# Shaping a minibinder against an acyl-CoA thioesterase

Our starting design is a helical minibinder of 91 residues that rests two of its helices against an acyl-CoA thioesterase from a Flammeovirgaceae bacterium.

Here is the target: MRIIAQSQDIDELQHVNNIVYLNWVQEVAKEHWKLRATPVVFNTYKWVVVNHNITYKKSVKLGDEVLIKTQVSKEVKGALWGRAVWIFDSANILVAEANTQWCLVDAQSLRPKRITQEIISTFINNG

And here is the starting binder: SEMEKELEEEVSENFKDPAEFIDILLEQFEILDKMLKAEKDPEKREKLKKKFSKRIRKYAKKFLEILKNFTYTNPGITLEEWLKELLKKIQ

Predicted starting complex, target first:
Amino acid sequence: MRIIAQSQDIDELQHVNNIVYLNWVQEVAKEHWKLRATPVVFNTYKWVVVNHNITYKKSVKLGDEVLIKTQVSKEVKGALWGRAVWIFDSANILVAEANTQWCLVDAQSLRPKRITQEIISTFINNG
Amino acid sequence: SEMEKELEEEVSENFKDPAEFIDILLEQFEILDKMLKAEKDPEKREKLKKKFSKRIRKYAKKFLEILKNFTYTNPGITLEEWLKELLKKIQ
Repeated sequence: MRIIAQSQDIDELQHVNNIVYLNWVQEVAKEHWKLRATPVVFNTYKWVVVNHNITYKKSVKLGDEVLIKTQVSKEVKGALWGRAVWIFDSANILVAEANTQWCLVDAQSLRPKRITQEIISTFINNG
Repeated sequence: SEMEKELEEEVSENFKDPAEFIDILLEQFEILDKMLKAEKDPEKREKLKKKFSKRIRKYAKKFLEILKNFTYTNPGITLEEWLKELLKKIQ
């Protein structure tokens, strides 16, 4: 996913506000889910963020383009699934790295739901 | 019941972070589903749901206090918002 930093993203130090990095981390995860889930699965389940751990390595300026890459963990635990996100500048320098823990919930009841092989297969296509 | 006692003890003693709470909550809902599958009397089923809801609400206040100390959250649905909406649905 490619994004260009906008004027509303910039803090008083003329760099992308740290909160904006977390927005990008969440958007790439949502886009990945939307791309990979079938219509039935996408409408049956939602994901809730449990936590983010993010490391800011380099600042991003107004008008800079970033490339965002993401990968789910190979292991799930109950309703929980980890996701790594890497954010690169246009020179392919890592500017931020995040690990997000997501909780699967039923879209209607909001109950946490155990992650089944059907859900795992949306992102991990090797089995 | 012994199952109800287990759920209460587990929630009050074992969680210090959001992931642990969610693991316990997942297990508790699965236990409730098994109890409701075995109980056919509508009045007893409703009492189980209300007792379960009451116990989840008891620990939700404590968990929400823990979340305030973790403080972030950002765009999208938060754990706090999710938990509050879940509690509305299990009345």

Let's begin with the binder's second helix. Its Ile22 nestles against the target's Val50, Leu80 and Cys103, while its Leu25, Leu26 and Phe29 gather around target Pro112. The same helix offers Asp23, Glu30 and Asp33, which form salt bridges with target Lys77, Arg114 and Arg111, respectively.

On the binder's fourth helix, Trp82 lies against target Val48 and Val105, and Leu86 against target Leu110 and Arg111. Binder Trp82 and Lys89 also hydrogen-bond to the target backbone, at Leu110 and Gln108.

Every structure and binding effect we discuss is a computed estimate that only experiments could confirm. Each variant is built from the best design so far and compared with it.

## Pro75Ala + Leu79Ser + Lys89Gln

With Pro75Ala + Leu79Ser + Lys89Gln, predicted affinity decreases sharply. Binder Pro75 touches target Asn23 and makes a backbone hydrogen bond to target Gln26, whereas alanine holds no steady contact. Binder Gln89 keeps the bond to target Gln108 but no longer reaches Leu110, and binder Ile22 loses target Val50. Serine at 79 does gain a hydrogen bond to the target's Val49 backbone, but apparently that cannot repay the lost packing. We keep the starting design.

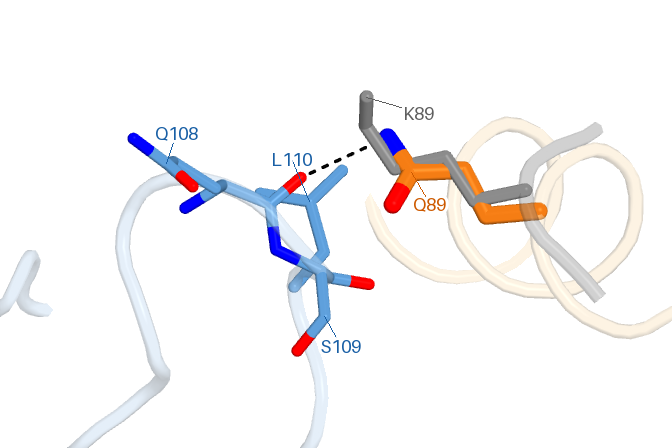
Lys89Gln beside target Gln108, Ser109 and Leu110, with the old side chain gray, the new one orange and the target's residues blue. Each close-up shows one of several predicted models, with close polar atoms joined by dashes; a bond that most other predictions lack is treated as absent in the text.

## Asp23Glu

Asp23Glu is predicted to be harmless, with no real gain. The binder's longer side chain keeps its salt bridge to target Lys77 and now also lies against that lysine. The charge seems to matter more than the reach here, and we stay with aspartate.

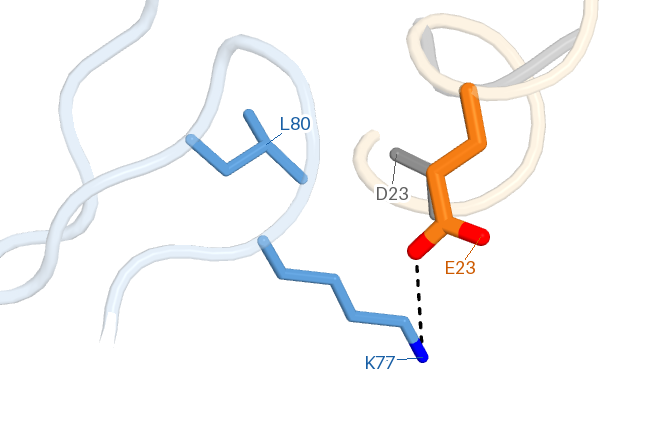
Asp23Glu with target Lys77 and Leu80.

## Thr78Gln

Thr78Gln is predicted to be helpful. Threonine, on the binder's fourth helix, only grazes target Val48. Glutamine extends farther, and its amide forms a hydrogen bond with Gln26 on a target helix, which plausibly explains the gain. This variant becomes the best design so far.

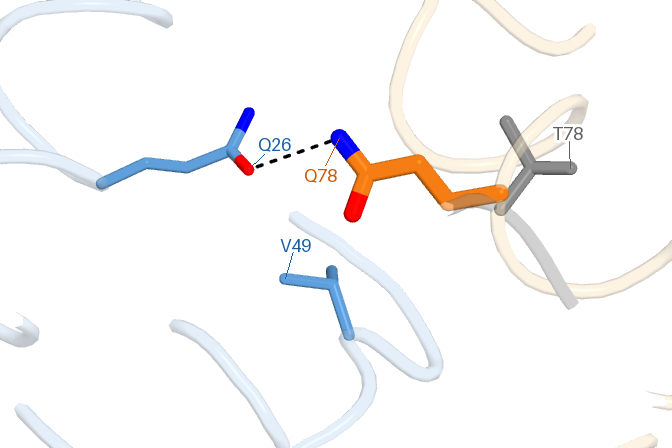
Thr78Gln with target Gln26 and Val49.

## Glu10Met + Gln78Glu + Leu79Phe

Predicted affinity decreases with Glu10Met + Gln78Glu + Leu79Phe. Binder Glu78 gives up the hydrogen bond to target Gln26 and rests on target Val48 and Val49, putting a charge beside nonpolar side chains. Binder Phe79 only brushes those valines, and position 10 has no steady contact before or after. The binder also shifts on the target, so we cannot single out a cause. We keep none of these mutations.

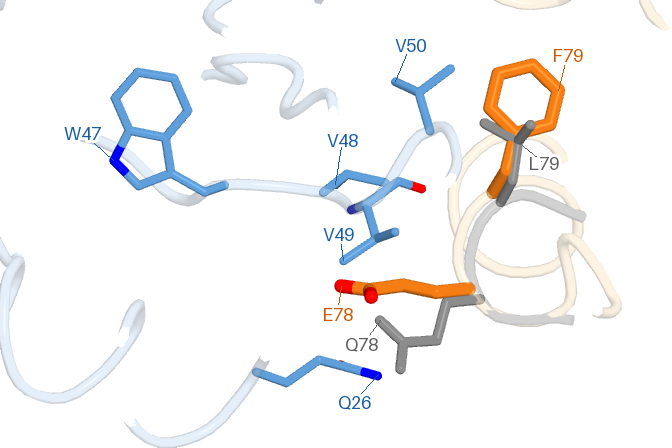
Gln78Glu + Leu79Phe with target Gln26 and the stretch from Trp47 to Val50.

## Leu79Trp

On its own, Leu79Trp is predicted to be harmful. The binder's leucine skims the target strand at Val48, Val49 and Val50, while tryptophan skims only Val50. The large, rigid ring buys no extra packing and may fit awkwardly here, so leucine stays.

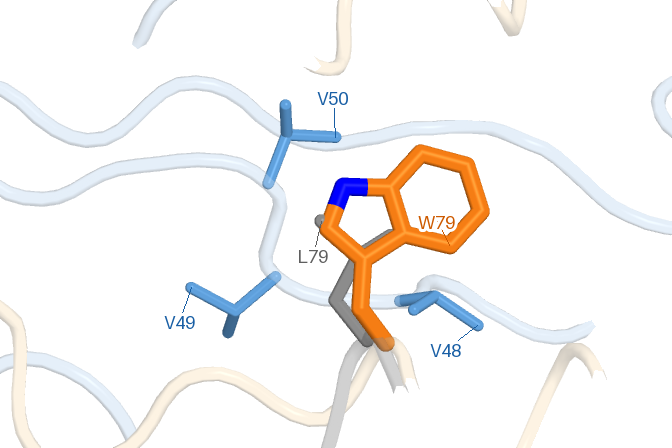
Leu79Trp beside target Val48, Val49 and Val50.

## Ile22Thr + Leu79Pro + Leu86Phe

Combining Ile22Thr + Leu79Pro + Leu86Phe brings a large decrease in predicted affinity. At binder position 22, the smaller, more polar threonine keeps target Cys103 but lets go of Val50 and Leu80. Binder Pro79 makes only glancing contact and, lacking a backbone NH, may disturb its helix. Binder Phe86 retains target Leu110 and Arg111. The threonine and proline are thus the likelier causes, and we drop the set.

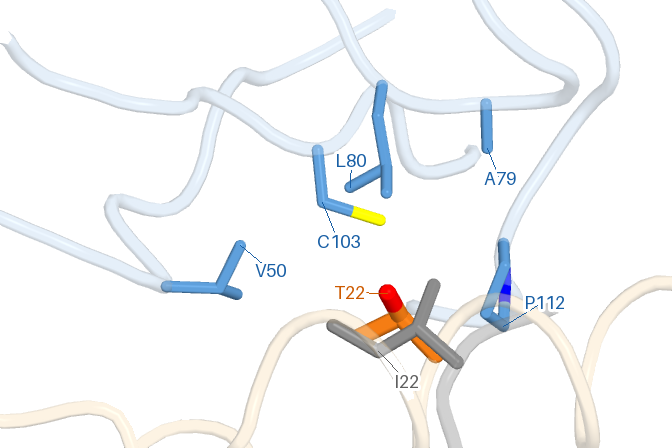
Ile22Thr among target Val50, Ala79, Leu80, Cys103 and Pro112.

## Leu26Ile + Phe29Trp + Asp33Gly

Leu26Ile + Phe29Trp + Asp33Gly is predicted to be very harmful. Isoleucine branches closer to the backbone than leucine, and at binder position 26 it loses target Gly78 and Lys113. Binder Trp29 still covers target Arg111 and Pro112, but Gly33 removes the salt bridge to Arg111 and may loosen the helix. Any of these could contribute, and none carries forward.

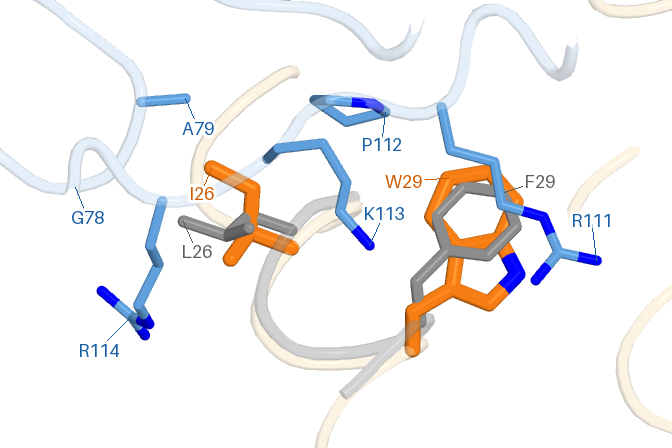
Leu26Ile + Phe29Trp with target Gly78, Ala79 and the loop from Arg111 to Arg114.

## Gln78Trp

When we make Gln78Trp, predicted affinity decreases. The binder's new ring lies against target Gln26 and Val49, but the hydrogen bond to Gln26 disappears. Extra surface apparently does not replace that polar pairing, so we retain glutamine.

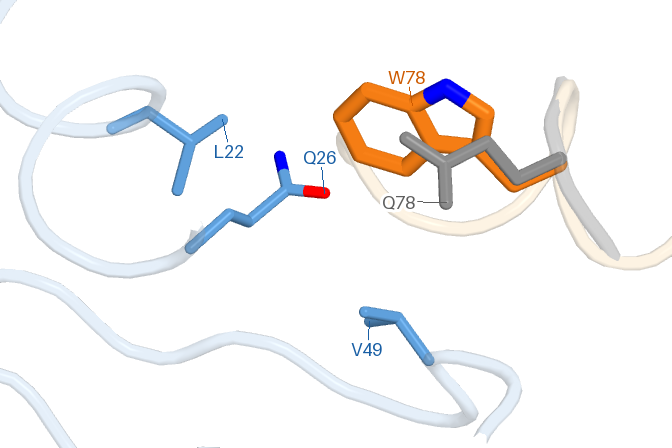
Gln78Trp with target Leu22, Gln26 and Val49.

## Ala19Glu + Leu32Met + Pro75Val

Predicted affinity increases with Ala19Glu + Leu32Met + Pro75Val. Where binder Ala19 hardly reaches the target, glutamate lies along target Val50, Asn51 and Leu80 and hydrogen-bonds to Asn51. Notice how it can offer both a carbon stem for packing and a polar tip.

Binder Pro75, by now only grazing target Leu22, Gln26 and His52, gives way to a valine that settles on target Val49 and Val50. Next door, binder Asn74 picks up target Ile19, while binder Met32 gains just a light touch on target Arg111. Positions 19 and 75 look most influential, though we cannot divide the credit. All three mutations join the best design so far.

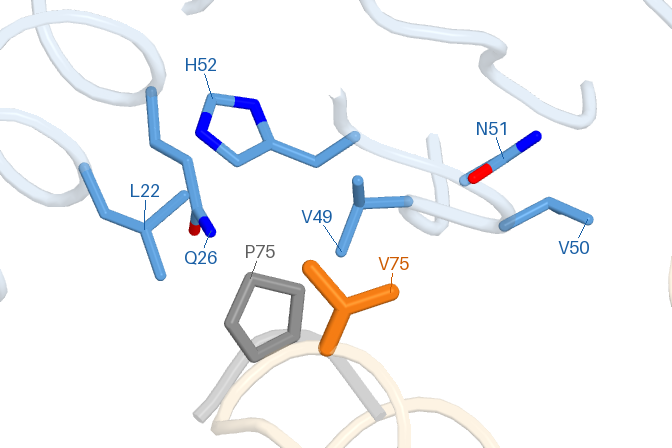
Pro75Val with target Leu22, Gln26 and the strand from Val49 to His52.

## Pro18Ala + Lys61Phe + Thr73Pro

Pro18Ala + Lys61Phe + Thr73Pro leaves predicted affinity essentially unchanged. Binder position 18 brushes target Val50 either way, and positions 61 and 73 make no lasting contact, which may explain the tolerance. Binder Tyr72 gains contact with target His52 without a net benefit, and we do not adopt the variant.

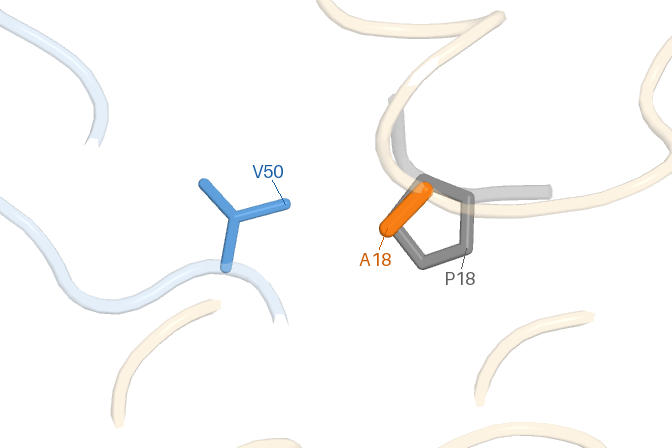
Pro18Ala near target Val50.

## Glu19Arg + Asp23Lys + Leu86Val

We see a steep decrease in predicted affinity for Glu19Arg + Asp23Lys + Leu86Val. Binder Arg19 lies against target Leu80 and Gln101, without the hydrogen bond to Asn51. Binder Lys23 loses the salt bridge and probably repels target Lys77, while the shorter Val86 no longer reaches target Arg111.

Elsewhere, binder Glu85 gains target Leu110, but binder Leu25 and Asn74 lose target Pro112 and Ile19. Reversing charges beside a basic surface is a plausible cause, though the lost packing may share the blame. We discard the set.

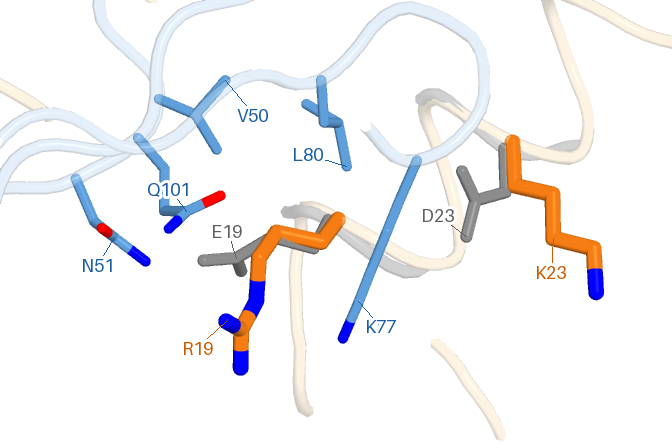
Glu19Arg + Asp23Lys with target Val50, Asn51, Lys77, Leu80 and Gln101.

## Phe29Trp + Glu30Ala + Leu86Ile

The combination Phe29Trp + Glu30Ala + Leu86Ile is predicted to be severely harmful. Its placement on the target is uncertain, so we can reason only from the old contacts. Alanine cannot maintain binder Glu30's salt bridge to target Arg114, and the other mutations reshape side chains that flank target Arg111. The best design so far stands.

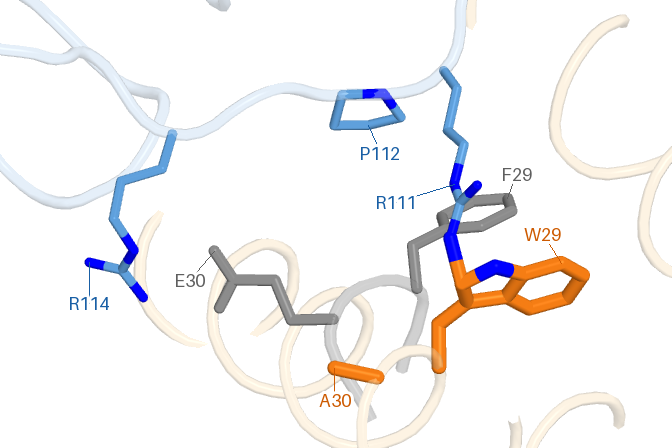
Phe29Trp + Glu30Ala with target Arg111, Pro112 and Arg114.

## Ile22Leu + Glu85Phe + Leu86Asn

Predicted affinity decreases greatly with Ile22Leu + Glu85Phe + Leu86Asn, and no reliable binding arrangement emerges. Binder Leu86 normally leans on target Leu110 and Arg111, a job that probably suits polar asparagine poorly. Leucine at 22 changes the shape offered to target Val50, Leu80 and Cys103, while Phe85 replaces a binder residue that only grazes target Leu110. We leave these mutations behind.

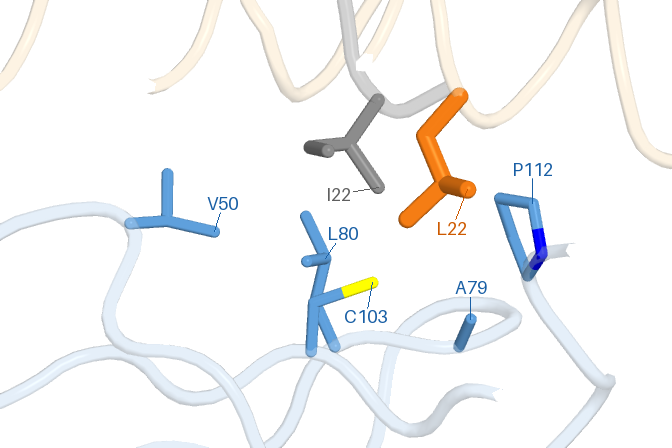
Ile22Leu with target Val50, Ala79, Leu80, Cys103 and Pro112.

## Lys61Leu + Phe70Lys + Gln78Glu

Taken together, Lys61Leu + Phe70Lys + Gln78Glu is predicted to be harmless. Binder positions 61 and 70 have no steady target contact before or after. Binder Glu78 loses its hold on target Gln26 and Val49, and only brushes Lys30 and Val48. Binder Asn74 and Val75 also give up their packing on target Ile19, Val49 and Val50.

However, binder Asn74 now rests on target His52, and backbone-to-backbone hydrogen bonds join those two residues and link binder Gly76 to target Val50. These may offset the losses, suggesting that the bond to target Gln26 is replaceable. With no net gain, we keep the best design so far.

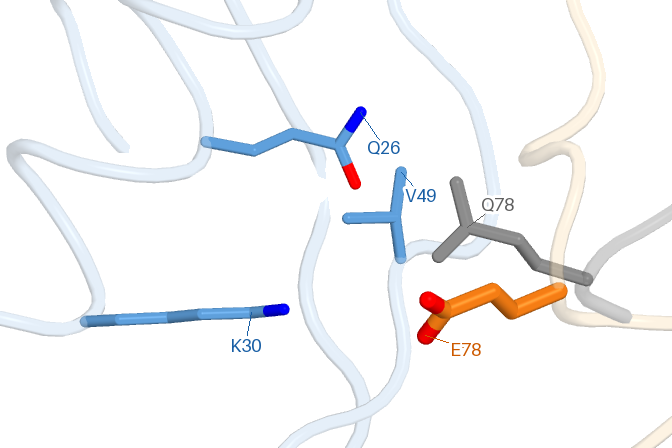
Gln78Glu with target Gln26, Lys30 and Val49.

## Phe29Tyr

Phe29Tyr alone is predicted to be very harmful, leaving the binder without a dependable placement. The binder's phenylalanine sits against target Arg111 and Pro112, and tyrosine adds just a hydroxyl. Perhaps that group lacks room or a hydrogen-bond partner, but the contacts do not explain so large an effect. Phenylalanine stays.

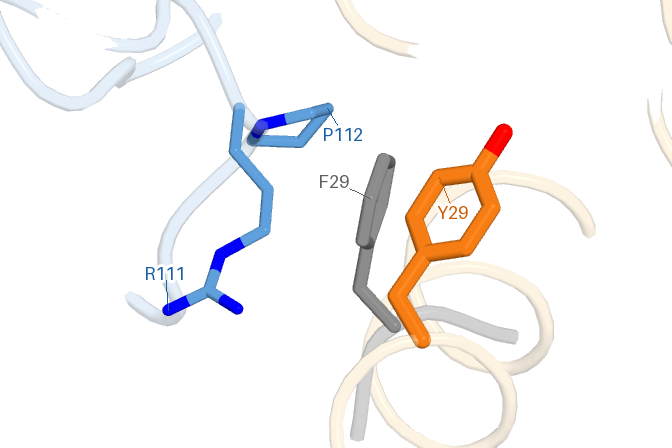
Phe29Tyr with target Arg111 and Pro112.

## Ile22Thr + Gln78Met + Lys89Leu

For Ile22Thr + Gln78Met + Lys89Leu, predicted affinity decreases markedly, and the bound position is unresolved. Threonine again shrinks the binder side chain facing target Val50 and Leu80. Methionine and leucine lack the polar ends with which binder Gln78 and Lys89 can bond to target Gln26 and the Gln108 backbone. Those losses may add up, and we set the variant aside.

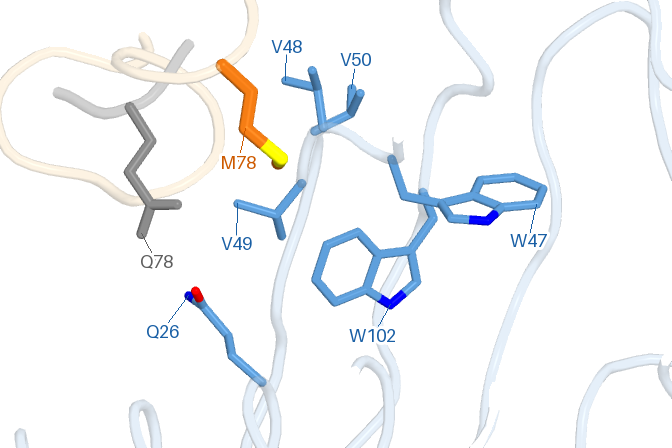
Gln78Met, laid onto the earlier design's pose, with target Gln26, Trp47 to Val50, and Trp102.

## Leu25His + Gln78Phe + Leu79Ala

Leu25His + Gln78Phe + Leu79Ala is predicted to be strongly harmful, with no trustworthy arrangement to inspect. Histidine brings polarity to the binder's contact with target Pro112, phenylalanine cannot hydrogen-bond to target Gln26, and alanine trims the side chain beside the target's valine-rich strand. We cannot separate these effects, and we keep none of the mutations.

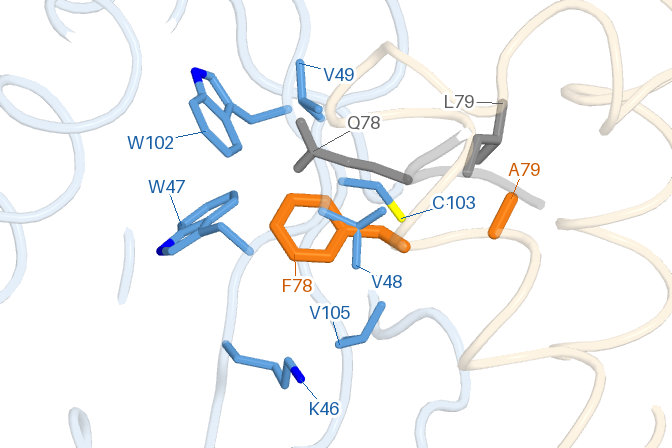
Gln78Phe + Leu79Ala, laid onto the earlier design's pose, with target Lys46 to Val49, Trp102, Cys103 and Val105.

## Ala19Glu + Leu32Met + Pro75Val + Thr78Gln

Our best design overall carries Ala19Glu + Leu32Met + Pro75Val + Thr78Gln. Its predicted affinity increases over the start, and its interface is modelled with confidence.

Here is its sequence: SEMEKELEEEVSENFKDPEEFIDILLEQFEIMDKMLKAEKDPEKREKLKKKFSKRIRKYAKKFLEILKNFTYTNVGIQLEEWLKELLKKIQ

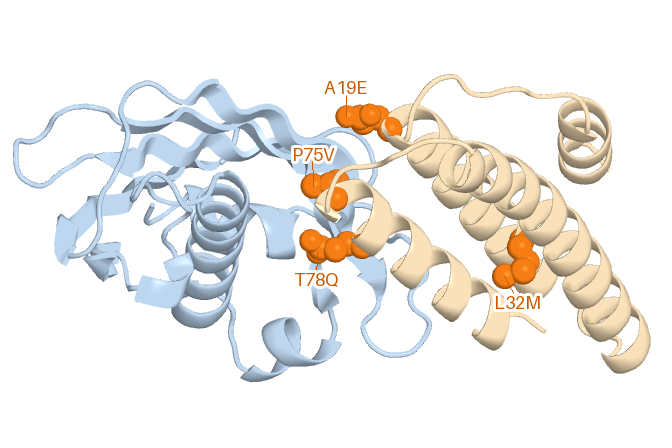
The whole final complex, with the target pale blue, the binder pale orange and the side chains that differ from the start as orange spheres.

So what does this target want? The predictions favor a closely fitted nonpolar center: binder Ile22 against target Val50, Leu80 and Cys103, and binder Leu25, Leu26 and Phe29 around target Pro112. Binder Trp82 and Leu86 extend that surface to target Leu110, and Val75 covers target Val49 and Val50. Trp82 is never varied, so its importance rests on its contacts alone.

Around that center, the predictions favor acids at binder positions 23, 30 and 33, facing target Lys77, Arg114 and Arg111, with either aspartate or glutamate serving at 23. They also favor long side chains that can hydrogen-bond: binder Glu19 to target Asn51, binder Gln78 to target Gln26, and binder Lys89 to the target's Gln108 backbone.

Among single mutations, they argue against tyrosine at binder position 29 and tryptophan at 78 or 79. More tentatively, since these changes come in groups, they favor designs that avoid removing or reversing the interface acids, and avoid smaller or more polar residues at binder positions 22, 25 and 86.